Biochemist: The target is a CENP-V/GFA domain-containing protein from a Planctomycetota bacterium: MRVVEGGCSCGAVRFRLQGEVRFVAICHCDNCRRAHGAGGVEWAGYQEEQLEMLAGDSAGALEGPALRSWETPTAARRSFCGQCGSPLFFRSPRWAGEVHVAVAALDGDPGQAPGARVYADRPPAWLPVPEDGLPRRGGEDGVSPL

The starting minibinder has 92 residues: NKELKKILKELRKIYKILYKLVKEAKENGDKEAELLYKRYFYRTYYYMYYTKKALGINPDDDDDDFDYKQAMVDVGDDDDGPGGSRLQFFDQ

A model of the two together, with the target as the first chain:
């Protein structure tokens, strides 16, 4: 069984992912851009049962003295380290039961290369989506074939 | 559990009401109401999901003809994410 650890820059938040990653994708949506300060954000998708918190939360609540979250207008939650600011997790009612983990926060290879670029049809003009052969997805739901 | 089944039944009613309220607010141009109803609409879906899970029911199984997932697509959102389980069906 594959095991990958990860955490924030300062070490106050640590976690472990058990089993195979379900998907890897690069998100180009506005909220990911702003939350991470990046033109695209690589995410590894897991079932929530695959995530084990090692430090920084309160008893599996995905919230604690170091691990902080904010709720978006559509009840998604973006989790980050409250000490160093590292963005770490994304959860949404659209993907209930899943936790999406910033690949940049992992200490090792999740075991899959990115399979698609999502929210890829409406980037800001100054942040074009790279032309690298990955399938592009978009539309109203952000993930429909283009 | 009879209590959880009762809760689930009420949550489904609330979800359908919120769906209509979001659509009406959108048609009326009432952005403040639209945002408020969207938030509760999506929260209600979470409550339904975890209630079904606690009952041992497949979260995608429902006992009526309403398409709960299509309703989320119809409502739309500005909150983004990596695409979830839908990518698994299309690309691999």
């Amino acid at each position: 069984m594959r095991v990958v650890e990860g955490g924030c820059s300062c070490g106050a938040v640590r976690f472990r992912l058990q089993g195979e990653v379900r998907f890897v994708a690069i998100c180009h949506c506005d909220n990911c851009r702003r939350a991470h300060g990046a033109g695209g954000v690589e995410w590894a998708g897991y079932q929530e049962e695959q995530l084990e918190m090692l430090a920084g939360d309160s008893a599996g609540a995905l919230e604690g003295p170091a691990l902080r979250s904010w709720e978006t207008p559509t009840a998604a939650r973006r989790s980050f380290c409250g000490q160093c600011g590292s963005p770490l997790f994304f959860r949404s009612p659209r993907w209930a039961g899943e936790v999406h983990v910033a690949v940049a926060a992992l200490d090792g290879d999740p075991g899959q290369a990115p399979g698609a670029r999502v929210y890829a049809d409406r980037p800001p003009a100054w942040l074009p989506v790279p032309e690298d052969g990955l399938p592009r997805r978009g539309g109203e739901d952000g993930v429909s074939p283009l | 559990n009879k209590e959880l089944k009762k809760i689930l039944k009420e949550l489904r009613k609330i979800y359908k009401i919120l769906y209509k309220l979001v659509k009406e607010a959108k048609e009326n141009g009432d952005k403040e109401a639209e945002l408020l109803y969207k938030r509760y609409f999506y929260r209600t879906y979470y409550y339904m999901y975890y209630t079904k899970k606690a009952l041992g029911i497949n979260p995608d199984d429902d006992d009526d003809d309403f398409d709960y997932k299509q309703a989320m697509v119809d409502v739309g959102d500005d909150d983004d994410g990596p695409g979830g389980s839908r990518l698994q069906f299309f690309d691999q």

How does it sit?

Structural biologist: Its second helix runs past target Glu71, Pro93 and Glu48. A loop sets binder Pro82 against target Phe23, Trp43, Phe90 and His100, and the last helix reaches target Asp141 and Arg137. Every structure and binding effect here comes from computation, not experiment.

Biochemist: The first trial combines Y42H and R43S. Binder Tyr42 rests on target Thr74 and Pro93; Arg43 pairs with target Glu71. Is this likely to harm binding?

Structural biologist: Yes, predicted binding worsens. No reliable pose emerges, so lost packing and charge pairing are only possible explanations.

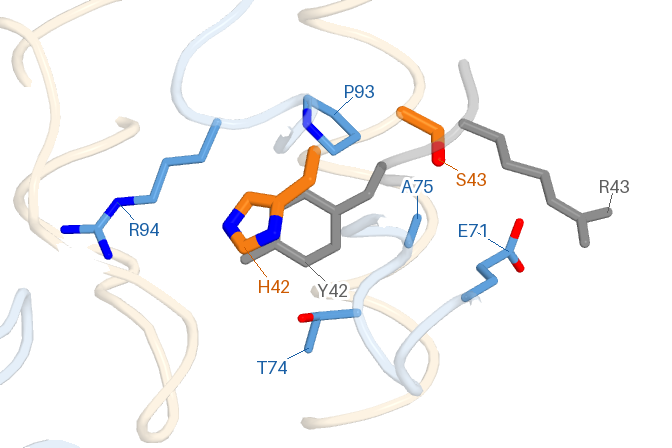
Y42H and R43S near target Glu71 and Pro93, with old side chains gray, new ones orange and target residues blue. Each close-up shows one of several predicted models, with close polar atoms joined by dashes; a bond that most other predictions lack is treated as absent in the text.

Biochemist: Do Y42H, Y46E and F90Y improve the starting design, our reference? Binder Tyr46 hydrogen-bonds to target Ser92's backbone, and binder Phe90 leans on target Arg137.

Structural biologist: Apparently not; the prediction hardly changes. Tyr90 hydrogen-bonds to target Asp141 and Ser144, while Glu46 gives up the Ser92 bond. Gains and losses may cancel.

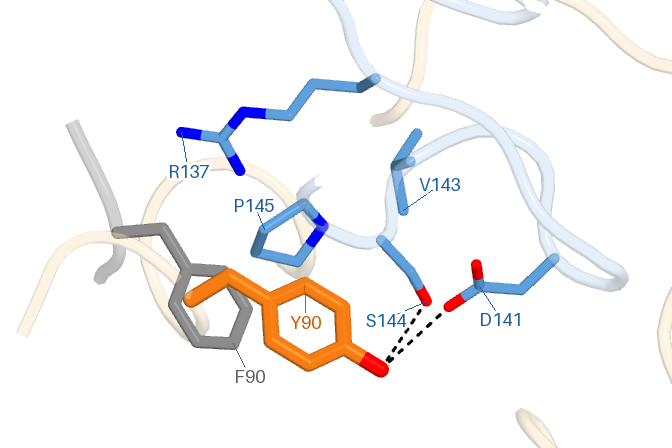
F90Y near target Arg137, Asp141 and Ser144.

Biochemist: Do R39Q and P82A strengthen binding? Binder Arg39 pairs with target Glu71, and Pro82 sits among the target's aromatics.

Structural biologist: No, modelled binding stays about level. The salt bridge goes and Ala82 keeps only target Trp43, so those lost contacts seem dispensable.

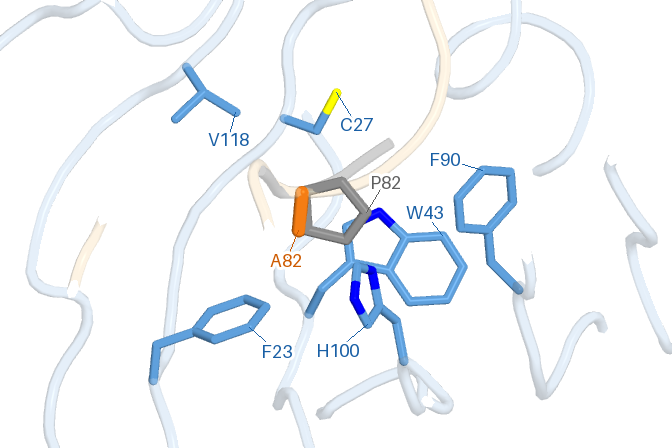
P82A near target Phe23, Trp43 and Phe90.

Biochemist: Can L35F, Y46R and R86Y together out-bind the reference? Binder Leu35 grazes target Pro73, Tyr46 covers target Pro93, and Arg86 pairs with target Asp141.

Structural biologist: No, the prediction falls far short. The binder has no dependable placement, and I cannot single out a cause.

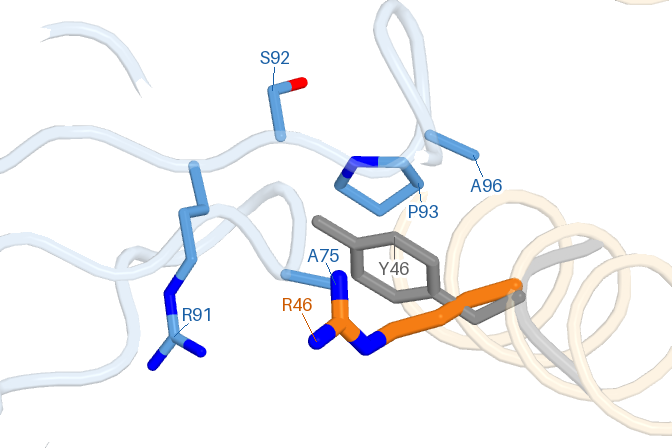
Y46R near target Ser92, Pro93 and Ala96.

Biochemist: Could E10I, S85A and R86K boost binding? Binder Glu10 has no steady partner, Ser85 hydrogen-bonds to target Glu98, and Arg86 also lies on target Trp95.

Structural biologist: No, binding is expected to stay level. Ala85 keeps a backbone bond to Glu98, perhaps enough here, though Lys86 holds no lasting contact.

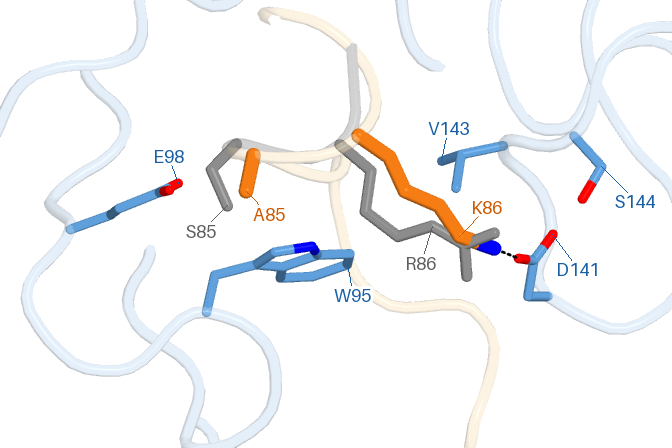
R86K and S85A near target Trp95, Glu98 and Asp141.

Biochemist: Are D80E and F90L likely to hurt? Binder Asp80 hydrogen-bonds to target Asn31, and binder Phe90 touches target Arg137.

Structural biologist: No, they are predicted to be neutral. The longer Glu80 also reaches target Thr74, to no evident benefit, and leucine seems an adequate partner for Arg137.

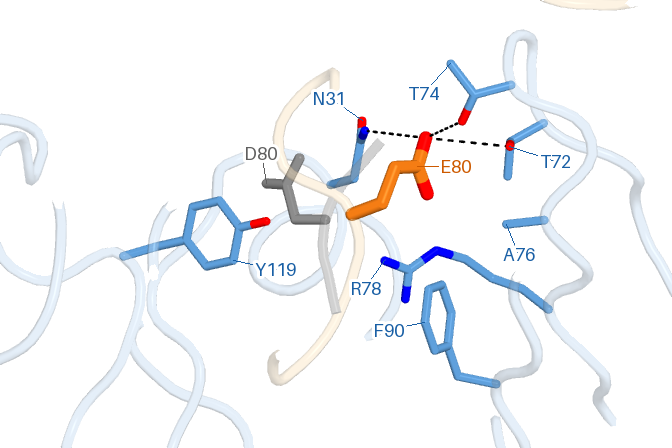
D80E near target Asn31, Thr74 and Tyr119.

Biochemist: Do R39N, R43Y and P82W improve it? Both binder arginines pair with target Glu71, and Pro82 nestles against target Trp43.

Structural biologist: Apparently not; computed binding worsens. The pose shifts, both salt bridges vanish and Trp82 finds no stable partner. Tryptophan may be too bulky there.

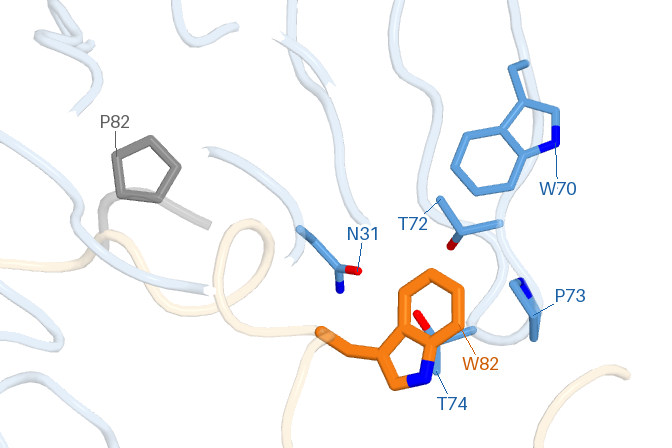
P82W near target Asn31, Trp70 and Thr72, with the old binder laid onto the new pose.

Biochemist: Do R39S, Y42K and Y46T strengthen binding? These binder positions touch target Glu71, Thr74 and Pro93, respectively.

Structural biologist: No, predicted binding is far weaker, with no trustworthy pose. Replacing three neighbors on one helix face may remove too much support.

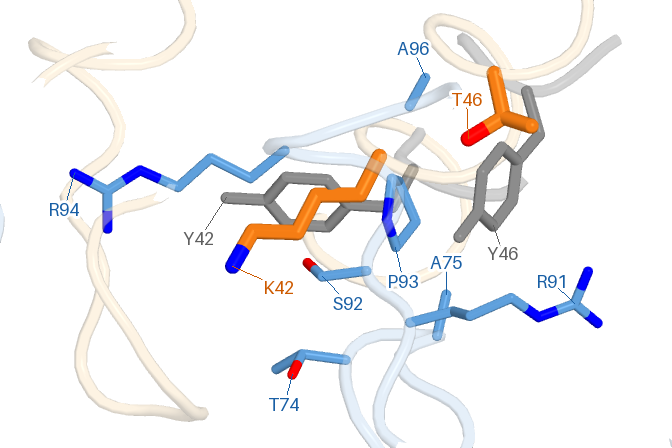
Y46T and Y42K near target Thr74, Ser92 and Pro93.

Biochemist: Can L35D, D80E and Q88E beat the reference? Binder Leu35 skims target Pro73, while Asp80 and Gln88 hydrogen-bond to target Asn31 and Arg22, respectively.

Structural biologist: No, the prediction is roughly a tie. Glu80 switches to target Thr74 and Glu88 forms a salt bridge with Arg22, probably just exchanging comparable polar contacts.

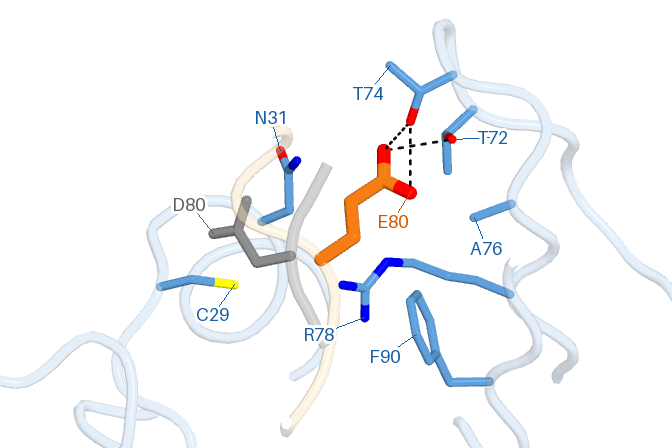
D80E near target Asn31 and Thr74.

Biochemist: Could G84A and F90R boost binding? Binder Gly84 brushes target Trp95, and binder Phe90 meets target Arg137.

Structural biologist: No, modelled binding holds level. Ala84 adds little and Arg90 has no steady contact, suggesting the phenylalanine contributes little.

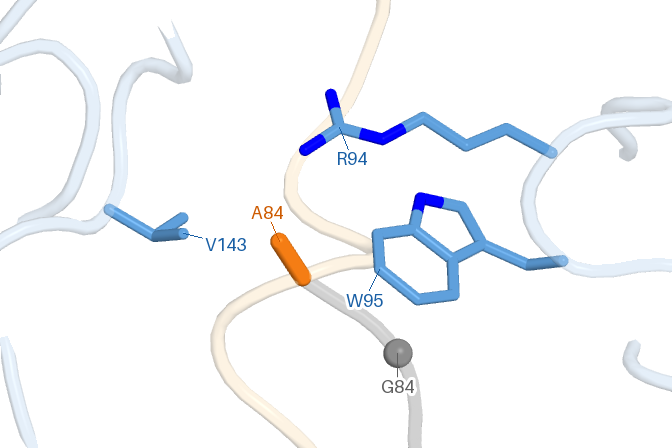
G84A near target Trp95 and Val143, with the old binder laid onto the new pose.

Biochemist: Are Y46E and F90Y alone likely to harm binding? Again, binder Tyr46 bonds to target Ser92, and binder Phe90 touches target Arg137.

Structural biologist: No, they are predicted to help, and this becomes the reference. Tyr90, with its added hydroxyl, bonds to target Asp141 and Ser144 and lies along Val143 to Pro145. Glu46 retains target Pro93 and Ala96. Neither earns sole credit, but Y42H apparently masked their benefit earlier.

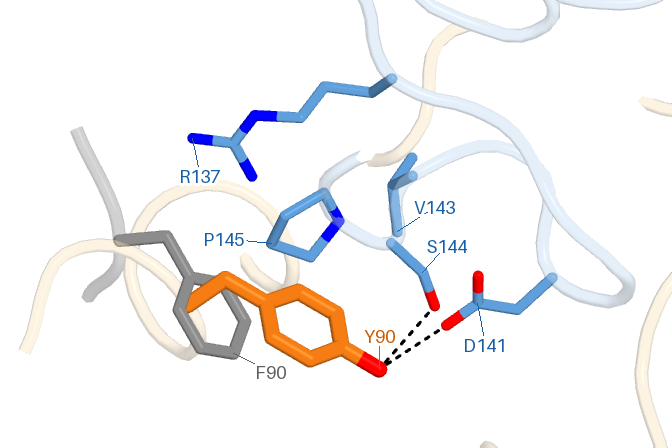
F90Y near target Asp141, Ser144 and Pro145.

Biochemist: Do Y42D and G84R improve this reference? Binder Tyr42 now rests on target Thr74 and Arg94, and Gly84 lies near target Glu98.

Structural biologist: Apparently not; predicted binding worsens. Asp42 pairs with Arg94 and Arg84 meets target Trp95, but binder Ser85 and Tyr90 each lose a hydrogen bond. The arginine may disturb their helix.

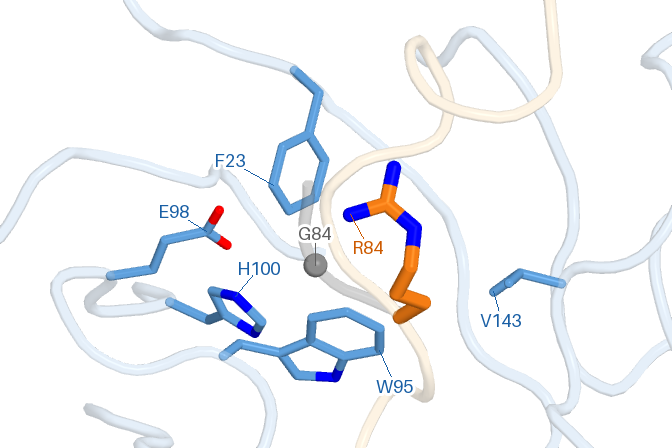
G84R near target Trp95, Glu98 and Val143.

Biochemist: Do D74E, G81L and P82Q strengthen binding? Binder Asp74 grazes target Glu140, Gly81 skims target Cys27 and Cys32, and Pro82 contacts target Trp43.

Structural biologist: No, it is computed to weaken. Glu74 has no firm contact, Leu81 meets target Arg94 and Tyr119, and Gln82 lies against the cysteines and Trp43. That largely nonpolar patch may disfavor an amide.

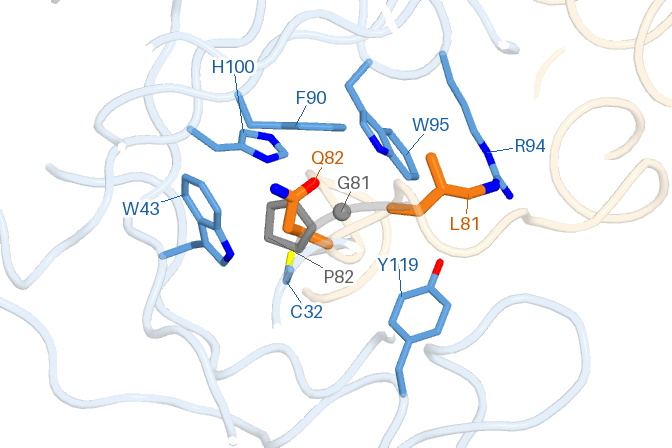
P82Q and G81L near target Cys32, Trp43 and Tyr119.

Biochemist: Can Y49I, D79N and R86H out-bind the reference? Binder Tyr49 covers target Ala96 and Gly97, Asp79 brushes target Asn31, and Arg86 pairs with target Asp141.

Structural biologist: No, the prediction falls short. Asn79 gains a backbone bond to Asn31, but Ile49 keeps only Ala96 and His86 disengages. Those losses may outweigh the gain.

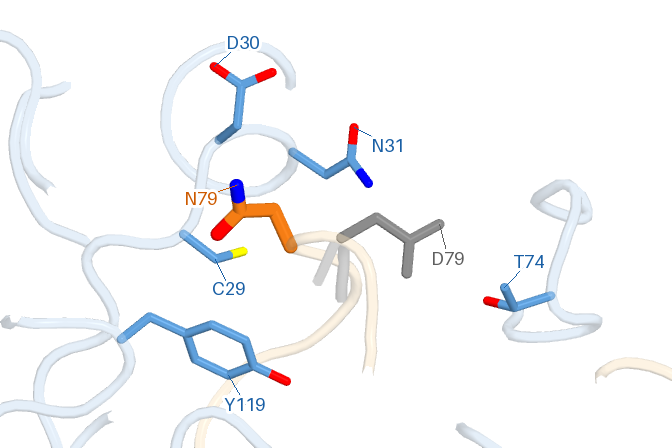
D79N near target Cys29, Asp30 and Asn31.

Biochemist: Could Y42N, D77N and G81P boost binding? Binder Tyr42 and Asp77 both contact target Arg94, and Gly81 hovers by the target cysteines.

Structural biologist: Yes, predicted binding improves, making this the reference. Pro81 settles against target Cys27, Cys32, Trp43 and Phe90. Asn42 hydrogen-bonds to target Thr74's backbone, Asn77 to target Tyr119, and binder Glu46 now pairs with target Arg77. Proline may stiffen the loop while filling the patch, though its share is not isolated.

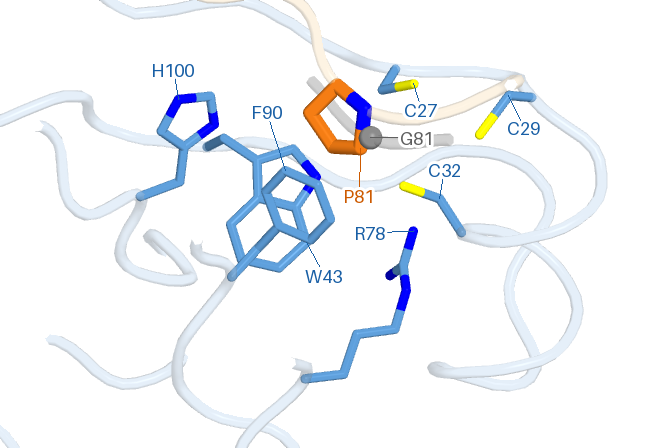
G81P near target Cys27, Cys32, Trp43 and Phe90.

Biochemist: Are M72Q and D78G likely to hurt? Binder Met72 lies against target Arg94, and Asp78 forms a salt bridge with it.

Structural biologist: Yes, the prediction is worse. Gln72 hydrogen-bonds to Arg94 and Gly78 to target Tyr119, probably too little to replace the packing and charge pair.

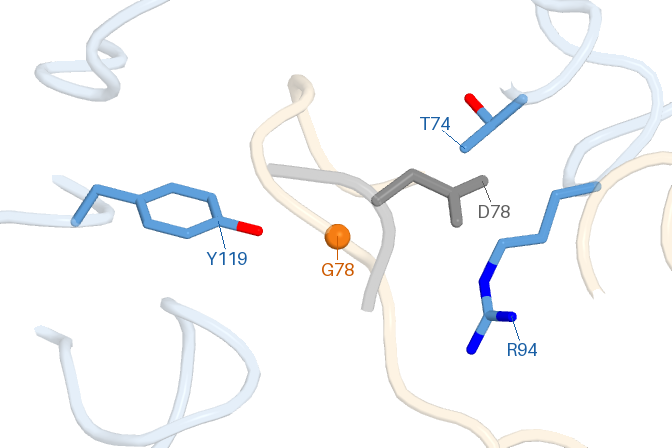
D78G near target Thr74, Arg94 and Tyr119.

Biochemist: Do R39W and Y49I improve it? Binder Arg39 now touches target Thr74, and Tyr49 still spans target Ala96 and Gly97.

Structural biologist: Apparently not; modelled binding worsens. Trp39 bonds to target Glu71, but Ile49 misses Gly97. Binder Glu46 and Lys53 each lose a salt bridge, perhaps because the helix sits less well.

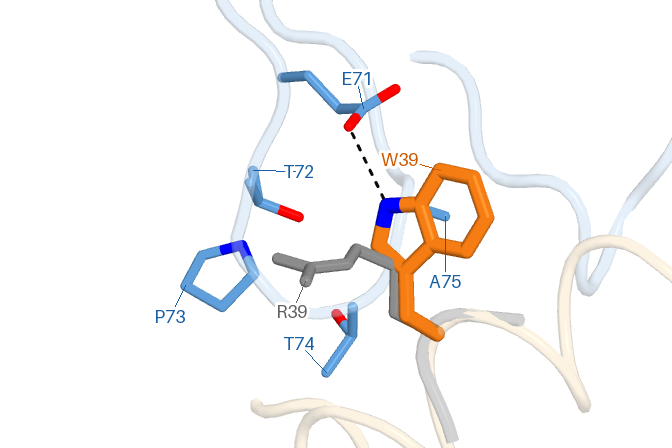
R39W near target Glu71, Thr74 and Ala75.

Biochemist: Do Y45I and Y49A strengthen binding? Binder Tyr45 grazes target Pro93 and Arg94, beside Tyr49 on target Ala96.

Structural biologist: No, binding is expected to weaken. Ile45 contacts Arg94, but Ala49 scarcely reaches Ala96, and binder Tyr50 loses target Glu48. Every Tyr49 replacement fares worse, suggesting its broad ring matters, although none comes alone.

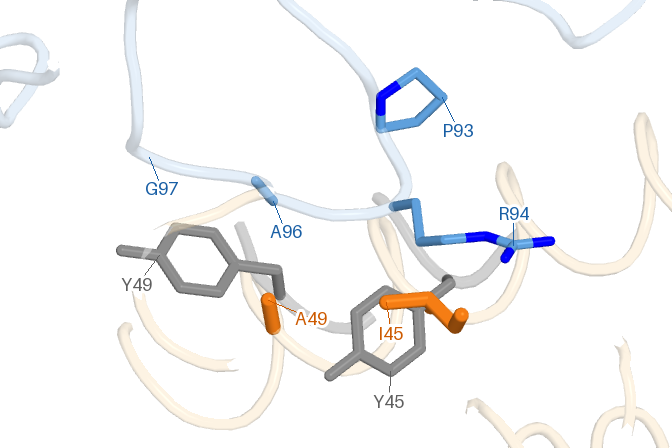
Y49A and Y45I near target Pro93, Arg94 and Ala96.

Biochemist: Which design is best overall?

Structural biologist: The one carrying Y42N, Y46E, D77N, G81P and F90Y, predicted to bind far better than the start, with a confidently modelled interface: NKELKKILKELRKIYKILYKLVKEAKENGDKEAELLYKRYFNRTYEYMYYTKKALGINPDDDDDDFDYKQAMVDVGNDDDPPGGSRLQFYDQ

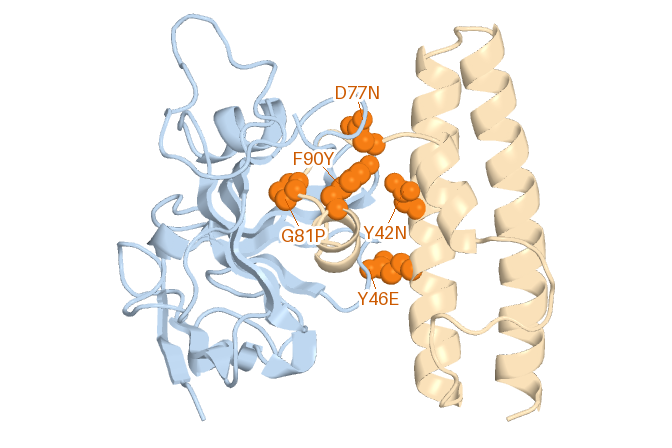
The final complex, target pale blue and binder pale orange, with side chains that differ from the start as orange spheres.

Biochemist: So what does this target want?

Structural biologist: Along the binder's second helix, the predictions favor Asn42 for target Thr74's backbone, Arg43 and Glu46 for target Glu71 and Arg77, a broad ring at 49, and Tyr50 and Lys53 for target Glu48. Binder Met72 and acidic Asp78 suit target Arg94, Asn77 suits target Tyr119, and compact Pro81 fits the cysteine and aromatic patch. Binder Arg86 and Tyr90 engage the target's tail around Asp141.

Since substitutions come in groups, the cautions are tentative: avoid bulky residues at binder positions 82 and 84, smaller ones at 49, and stripping several contacts from the second helix at once.